Engineer: The target is the protein with UniProt accession Q553D3.

Target sequence: NRFKSVNELYSTELSYLNSLLILRDFYFIPMEVEARVTKLFKSEEINKVFSNLKSILQISTEITHLLEERLSVSPVKIGDIFVKFAPIFKIYVEYVNNFDKVAPQLKAMTENPQSKKFFSEQRNKSRVATDINSLLIMPVQRCPRYELLLREILKHTQEDHVEFKNIKSAYESIKDINKYINDR

Starting minibinder: GSYVKILVIVMGDSPEKLREFAERVIEEARKLAEKLGGKITVVVTEDGNRLLIVITVEGLTPEEAKEIAERLKELAEELAKKLGLEVYIIVEIEK

Modelled complex:
């Protein structure tokens, strides 16, 4: 039903945000510390791995916060959020275009035994079983998933529902953004 | 009371122009919040050639929240154009 599909959009956004926070707190920030203190990493290497992660994290933070507020009020209205954010998702182009360089960069870095040990230790501290590569692909997958989630919500939204117009607009806007990202 | 949240994403090749943009927009936001008795929070994220600025002002009437939102949006758009920067602005007003 509609309520279940809207809750799935929220619950997966929260899970996505948590994955981005793990990337920041257990990898990005500690790697920047090591680059400064021990010279284990170069800034160029770190930037190749993470691209514009900080921007993506902040956007997800704001979307999560807005969804939480909207889910606490009846009737639940979330379509306008995605209409407003769709133009901003263009920043995902940078991340997506950089992604084919990430796995080779990580492989090159982990040829150093101390770097390999660092990644293993950080993974253990994070208590997440998935490796850093599995976390880093999530932004590549997120905008296509928004499209599918919005399509499912639209499918369960009657044409006379107060939110029909906004959900339809959100779906079309995200579909256009995904085409934009794919064409670049 | 009501609050307003304004997310501003500004991009360009000049760090000096990005700094000028942020300083002017944030200063105006602080002035408006103080004048209206609102509590302001500002978070700035630097990321390459872009800044993400989140401005939240709490403790406003709905009409005050709308006024701050319109004035800051107009300032940000005008300033970005003058400085040759690209800008995206999201405004959310909540009761």
């Amino acid at each position: 039903n509609r309520f279940k599909s809207v809750n799935e959009l929220y619950s997966t956004e929260l899970s996505y945000l948590n994955s981005l926070l793990i990337l920041r707190d257990f990898y990005f920030i500690p790697m920047e510390v090591e680059a400064r203190v021990t010279k284990l990493f170069k800034s160029e290497e770190i930037n190749k791995v993470f691209s514009n992660l900080k921007s993506i994290l902040q956007i997800s933070t704001e979307i999560t916060h807005l969804l939480e507020e909207r889910l606490s009020v009846s009737p639940v209205k979330i379509g306008d959020i995605f209409v407003k954010f769709a133009p901003i998702f263009k920043i995902y182009v940078e991340y997506v275009n950089n992604f084919d360089k990430v796995a080779p960069q990580l492989k090159a870095m982990t040829e150093n035994p101390q770097s390999k040990k660092f990644f293993s230790e950080q993974r253990n501290k994070s208590r997440v079983a998935t490796d850093i590569n599995s976390l880093l692909i999530m932004p590549v997958q997120r905008c296509p998933r928004y499209e599918l989630l919005l399509r499912e919500i639209l499918k369960h939204t009657q044409e006379d529902h107060v939110e029909f117009k906004n959900i339809k607009s959100a779906y079309e806007s995200i579909k256009d953004i995904n085409k934009y990202i794919n064409d670049r | 009371g009501s609050y307003v949240k304004i997310l501003v994403i500004v991009m360009g090749d000049s760090p000096e122009k990005l700094r000028e943009f942020a300083e002017r927009v944030i200063e105006e936001a602080r002035k408006l919040a103080e004048k209206l008795g609102g509590k302001i929070t500002v978070v700035v994220t630097e990321d390459g050639n872009r800044l993400l600025i989140v401005i939240t002002v709490e403790g406003l009437t709905p009409e005050e929240a709308k006024e701050i939102a319109e004035r800051l949006k107009e300032l940000a758009e005008e300033l970005a154009k003058k400085l040759g920067l690209e800008v995206y602005i999201i405004v959310e007003i909540e009761k």

Analyst: Every structure and binding effect here is computed, not measured.

Engineer: The first mutant changes binder Tyr3 to Arg and Val54 to Ile. Tyr3 lies against target Glu69 and hydrogen-bonds to it, while Val54 touches target Gln58 and Glu62. Is it an improvement?

Analyst: No, a slight predicted regression, so the start remains our reference, the best design so far. Arg3 forms a salt bridge with Glu69 and Ile54 keeps valine's partners, so the contacts don't explain the dip.

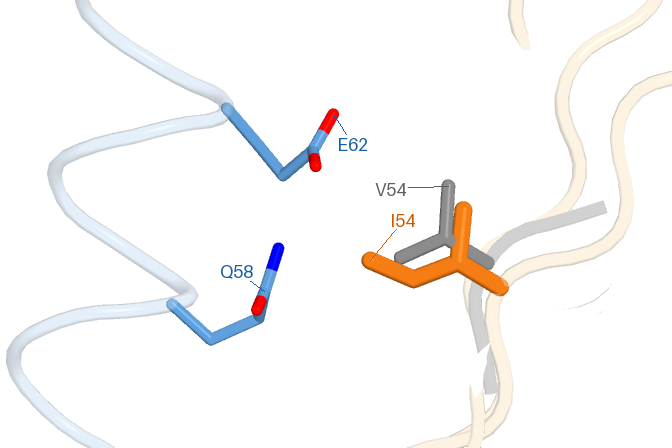
Binder Val54 to Ile near target Gln58 and Glu62, with the old side chain gray, the new one orange and target residues blue. Here and below, any dashes link polar atoms that lie close in one sampled model; the text follows the consensus of the predictions, so the two can differ.

Engineer: What is the expected effect of pairing Tyr3 to Arg with Thr56 to Tyr, at a third-strand position with no steady target contact?

Analyst: Slightly diminished binding, so neither edit stays. Neither new side chain holds on to the target. Binder Leu7 and Ile9 also lose target Phe85 and Ile88, which may weaken hydrophobic packing.

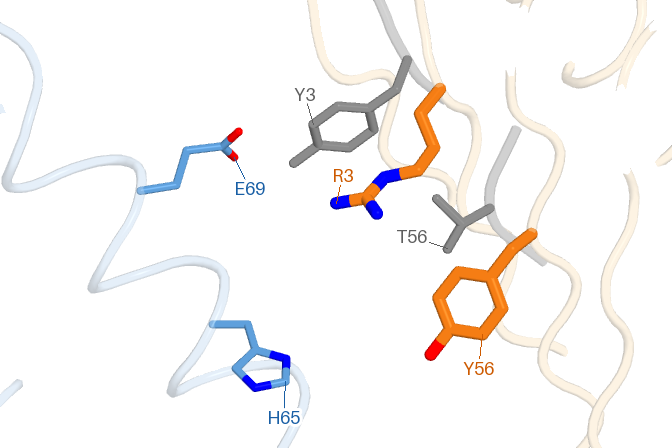
Binder Tyr3 to Arg and Thr56 to Tyr, with target His65 and Glu69.

Engineer: Tyr3 to Arg with Ile90 to Trp: good idea or bad? Ile90, on the binder's fourth strand, rests against target Lys84, Phe85 and Ile88.

Analyst: Bad idea; predicted binding drops sharply, and the reference stands. Trp90 trades Ile88 for target Leu66, and Lys84 loses its bonds to binder Glu92 and the Val91 backbone. Arg3 pairs with target Glu69, as in the much milder first mutant, so the bulky ring is the likelier cause.

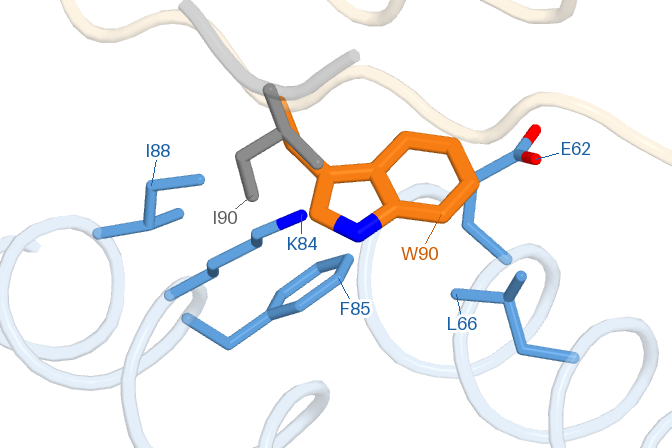
Binder Ile90 to Trp among target Leu66, Lys84, Phe85 and Ile88.

Engineer: Can Tyr3 to Arg with Leu72 to Phe out-bind the reference? Leu72 sits in the binder's second helix without a lasting target contact.

Analyst: Yes, by a slight predicted margin, making this the new reference. Arg3 only grazes target Glu69, Phe72 stays off the target, and binder Ile9 shifts from target Ile88 to Ile59. None of that clearly accounts for the gain.

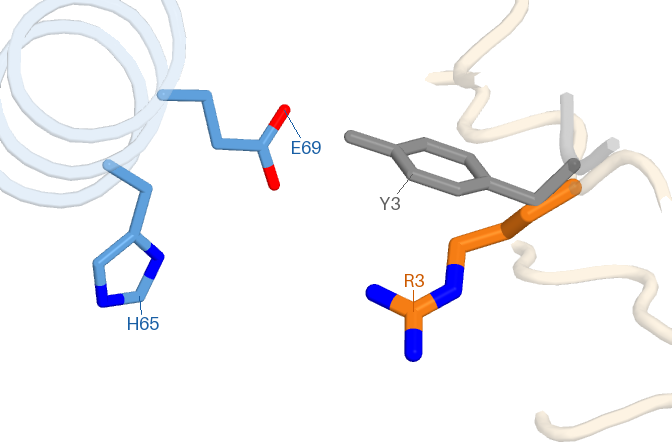
Binder Tyr3 to Arg beside target His65 and Glu69.

Engineer: Next come Val43 to Tyr, on the second strand, and Phe72 back to Leu. Neither old residue engages the target. Does binding improve?

Analyst: No, it is predicted to be about the same, and the reference holds. Neither new residue engages it either, though binder Thr45 gains a hydrogen bond to target Gln58. The tie suggests Phe72 is dispensable.

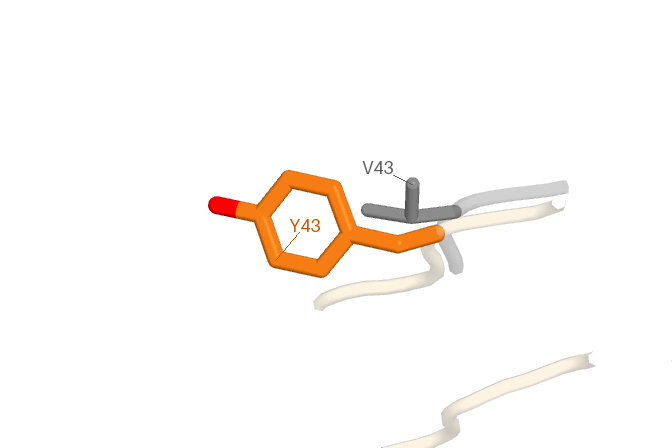
Binder Val43 to Tyr, with no target residue near enough to draw.

Engineer: Briefly, what should Phe72 to Leu with Ile90 to Tyr do? The reference's Ile90 still meets target Lys84, Phe85 and Ile88.

Analyst: It is expected to diminish binding slightly, so it is set aside. Leu72 stays clear of the target. Like tryptophan, Tyr90 exchanges Ile88 for target Leu66, and binder Glu92 loses its salt bridge to Lys84. This patch seems to suit a compact, branched side chain better than a large ring.

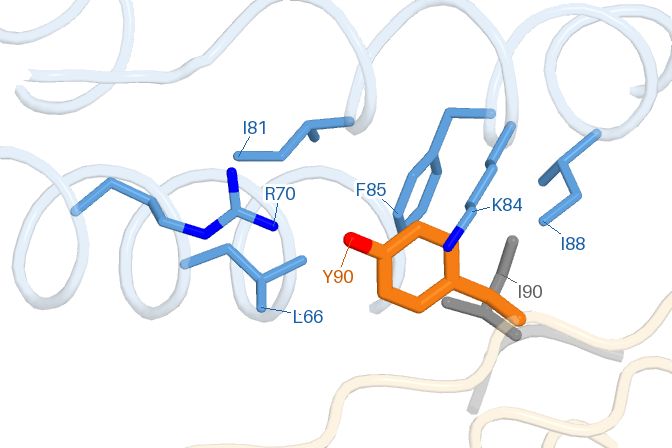
Binder Ile90 to Tyr amid target Leu66, Lys84, Phe85 and Ile88.

Engineer: Is Thr45 to Trp with Phe72 to Leu a good idea? Thr45, on the second strand, leans on target Lys54.

Analyst: No; predicted binding falls steeply, and the mutant is dropped. No reliable bound arrangement emerges, so there are no contacts to read. Since Leu72 is tolerated in other mutants, tryptophan is probably too large for this spot.

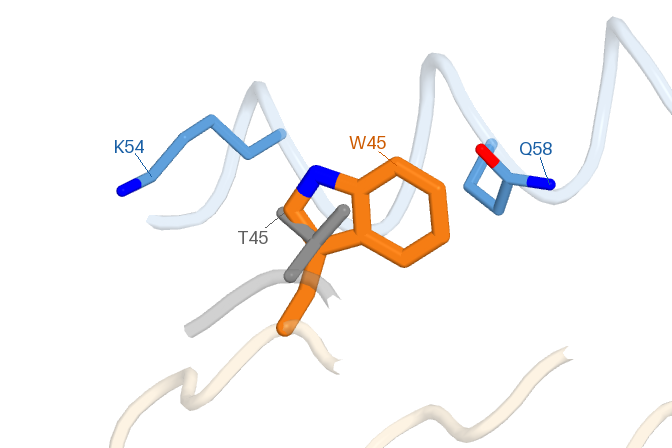
Binder Thr45 to Trp near target Lys54 and Gln58.

Engineer: Now Ile9 to Met, Met11 to Glu, Leu52 to Phe and Phe72 to Leu. On the first strand, Ile9 touches target Ile59 and Met11 brushes target Ile91. On the third, Leu52 meets target Ser55 and Gln58. Can this beat the reference?

Analyst: Yes, it is predicted to bind better, and all four edits carry forward. Met9 lies against target Ile88 and Ile91, Glu11 forms a salt bridge with target Lys90, and Phe52 adds Ile59 to leucine's partners. Leu72 remains off the interface. Fuller hydrophobic coverage and the charge pair plausibly help, but no single edit can take the credit.

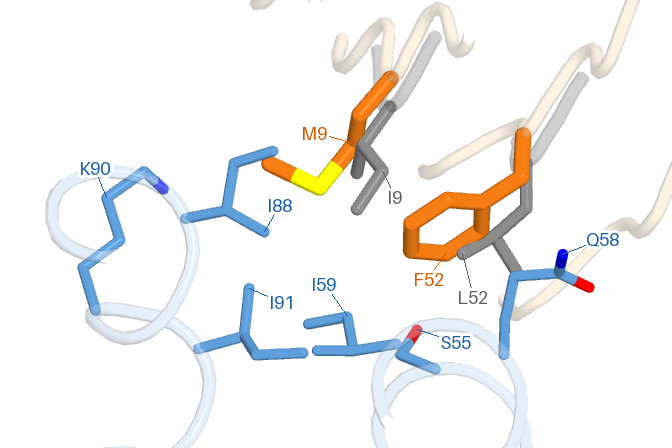
Binder Leu52 to Phe and Ile9 to Met, with target Ser55, Gln58, Ile59, Ile88 and Ile91.

Engineer: Do Lys5 to Arg and Ile6 to Leu, both on the first strand, reduce affinity? Lys5 forms a salt bridge with target Glu62, while Ile6 has no stable target partner.

Analyst: No, predicted affinity increases, and this becomes the reference. Arg5 keeps the bridge and also reaches target His65, which gains a hydrogen bond with binder Glu94. Arginine's broad, flat tip may let it serve both neighbors, though Leu6 could contribute without touching the target.

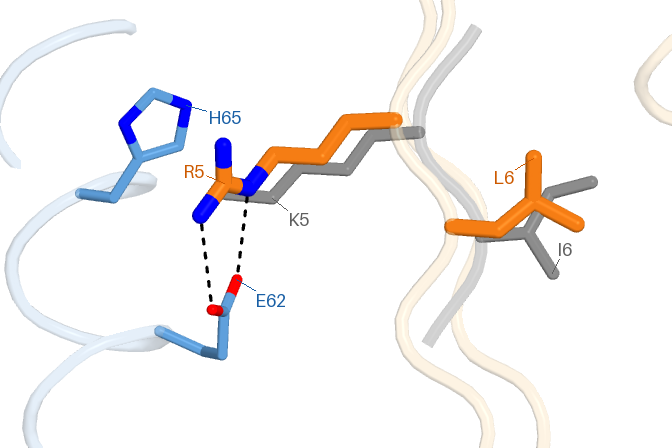
Binder Lys5 to Arg and Ile6 to Leu, with target Glu62 and His65.

Engineer: Is Leu7 to Phe alone an improvement? This first-strand leucine contacts target Glu62 and Phe85.

Analyst: No, modelled binding is neither better nor worse, so leucine stays. Phe7 has the same partners, while Glu62 gains packing from binder Arg5 and loses it from binder Val54. The ring seems merely to redistribute contact.

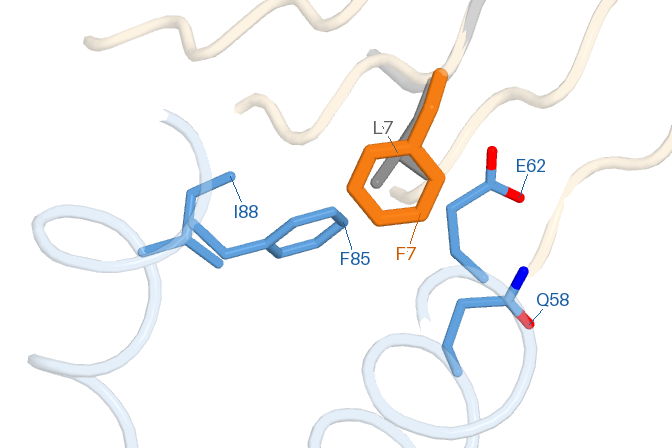
Binder Leu7 to Phe near target Gln58, Glu62, Phe85 and Ile88.

Engineer: What is expected from Leu7 to Phe together with Val43 to Glu and Glu94 to Arg? Val43 is off the interface. Glu94, on the fourth strand, hydrogen-bonds to target His65 but sits against the like-charged target Glu69.

Analyst: Essentially no predicted effect, so the reference is unchanged. Phe7 adds target Gln58 and Ile59, and Glu43 finds no partner. Arg94 forms a salt bridge with Glu69 and a hydrogen bond with target Ser72, but gives up His65. These changes may offset one another.

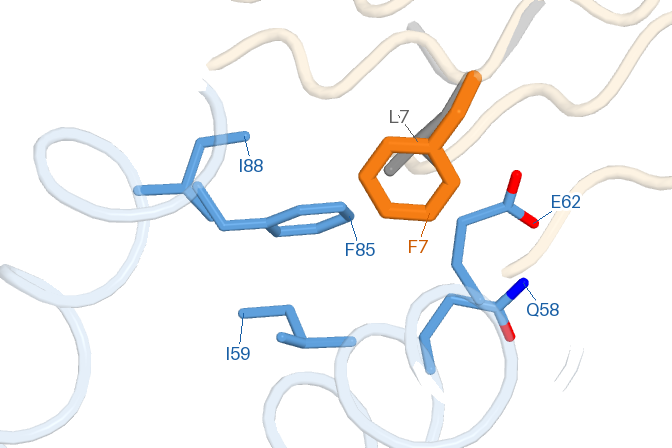
Binder Leu7 to Phe with target Gln58, Ile59, Glu62 and Phe85.

Engineer: Arg5 to Lys, Leu6 to Ile and Phe52 to Leu: good idea or bad? Arg5 touches target Glu62 and His65, Leu6 has no target partner, and Phe52 covers target Ser55, Gln58 and Ile59.

Analyst: Bad idea; computed binding drops, and the reversals are discarded. Lys5 keeps Glu62 but loses His65, Ile6 stays uninvolved, and Leu52 loses Gln58. The binder's second strand also loses hydrogen bonds to target Lys54 and Gln58. The larger residues probably seat the binder better, though their shares cannot be separated.

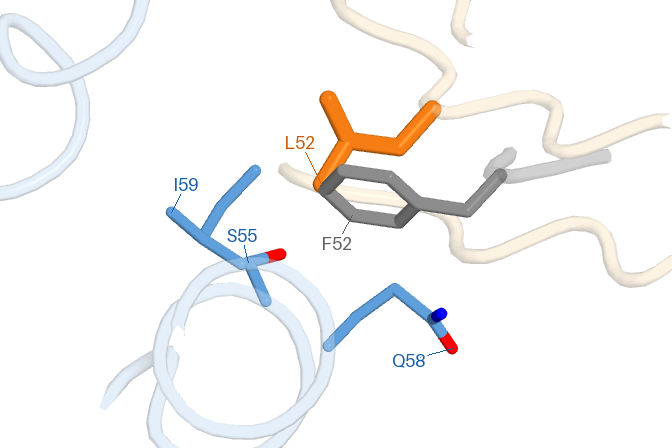
Binder Phe52 to Leu beside target Ser55, Gln58 and Ile59.

Engineer: Can Arg5 to Tyr alone, at that same site by target Glu62 and His65, out-bind the reference?

Analyst: No, it is predicted to fall slightly short, so arginine stays. Tyr5 hydrogen-bonds to Glu62 and lies against it, His65 and target Leu66. Extra packing may not repay the lost charge pair, though binder Phe52 also slips off target Ile59, and target Lys90 switches from binder Glu11 to Glu86.

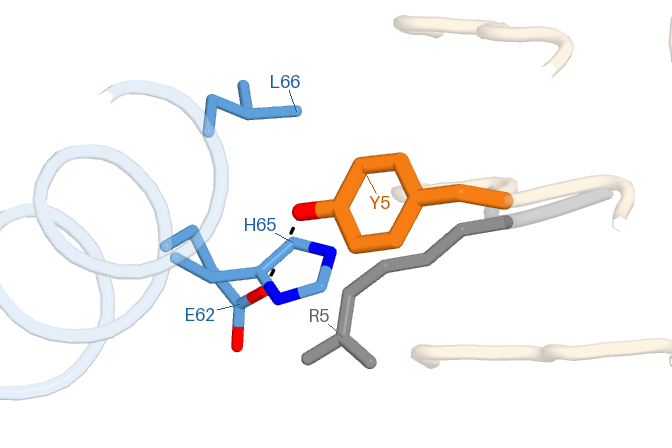
Binder Arg5 to Tyr near target Glu62, His65 and Leu66.

Engineer: Does Leu7 to Phe with Val91 to Glu reduce affinity? Leu7 meets target Glu62 and Phe85, while Val91, on the fourth strand, just skims target Lys84.

Analyst: No, predicted affinity seems steady, and the reference stays. Phe7 adds target Gln58, but binder Val54 again loses Glu62. Glu91 hardly reaches Lys84 and forms no salt bridge with it, which may be why the opposite charge brings no evident gain.

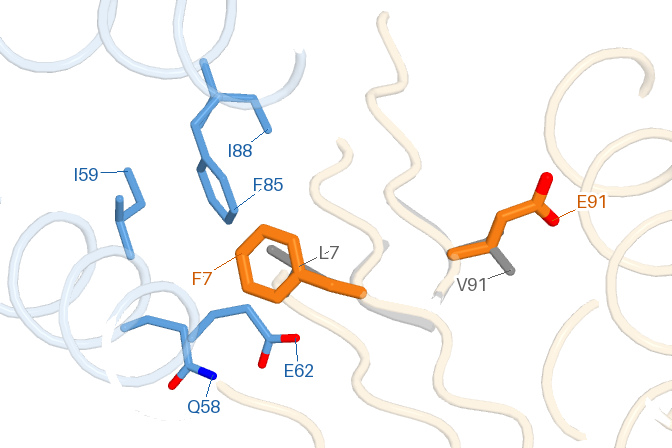
Binder Leu7 to Phe and Val91 to Glu, with target Gln58, Ile59, Glu62 and Phe85.

Engineer: Which design comes out best overall?

Analyst: The one carrying Tyr3 to Arg, Lys5 to Arg, Ile6 to Leu, Ile9 to Met, Met11 to Glu and Leu52 to Phe. It is predicted to bind far better than the start, with a confidently modelled interface.

Final sequence: GSRVRLLVMVEGDSPEKLREFAERVIEEARKLAEKLGGKITVVVTEDGNRLFIVITVEGLTPEEAKEIAERLKELAEELAKKLGLEVYIIVEIEK

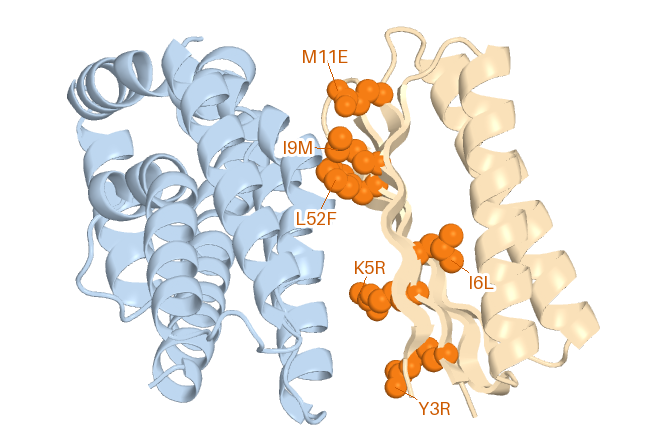
The whole final complex, with the target pale blue, the binder pale orange and side chains that differ from the start as orange spheres.

Engineer: What does this target want from a binder?

Analyst: The predictions favor a sheet with a hydrophobic center: binder Leu7 on target Phe85, Met9 on target Ile88 and Ile91, Phe52 on target Ile59, and a compact Ile90 on target Lys84, Phe85 and Ile88.

Around that center they favor complementary charges, with binder Arg5, Glu11 and Glu92 facing target Glu62, Lys90 and Arg70, respectively. Polar groups secure the edge: binder Thr45 hydrogen-bonds to target Gln58, binder Asp47 and Arg50 to target Ser55, and the binder's Glu46 backbone to target Lys54. Several of these positions are never varied alone, or at all, so their roles are inferred from contacts.

The predictions argue against large rings at binder positions 45 and 90, especially tryptophan, and mildly against tyrosine at 5. Mutants with a ring at 7, or with new charges at 43, 91 or 94, show no predicted gain.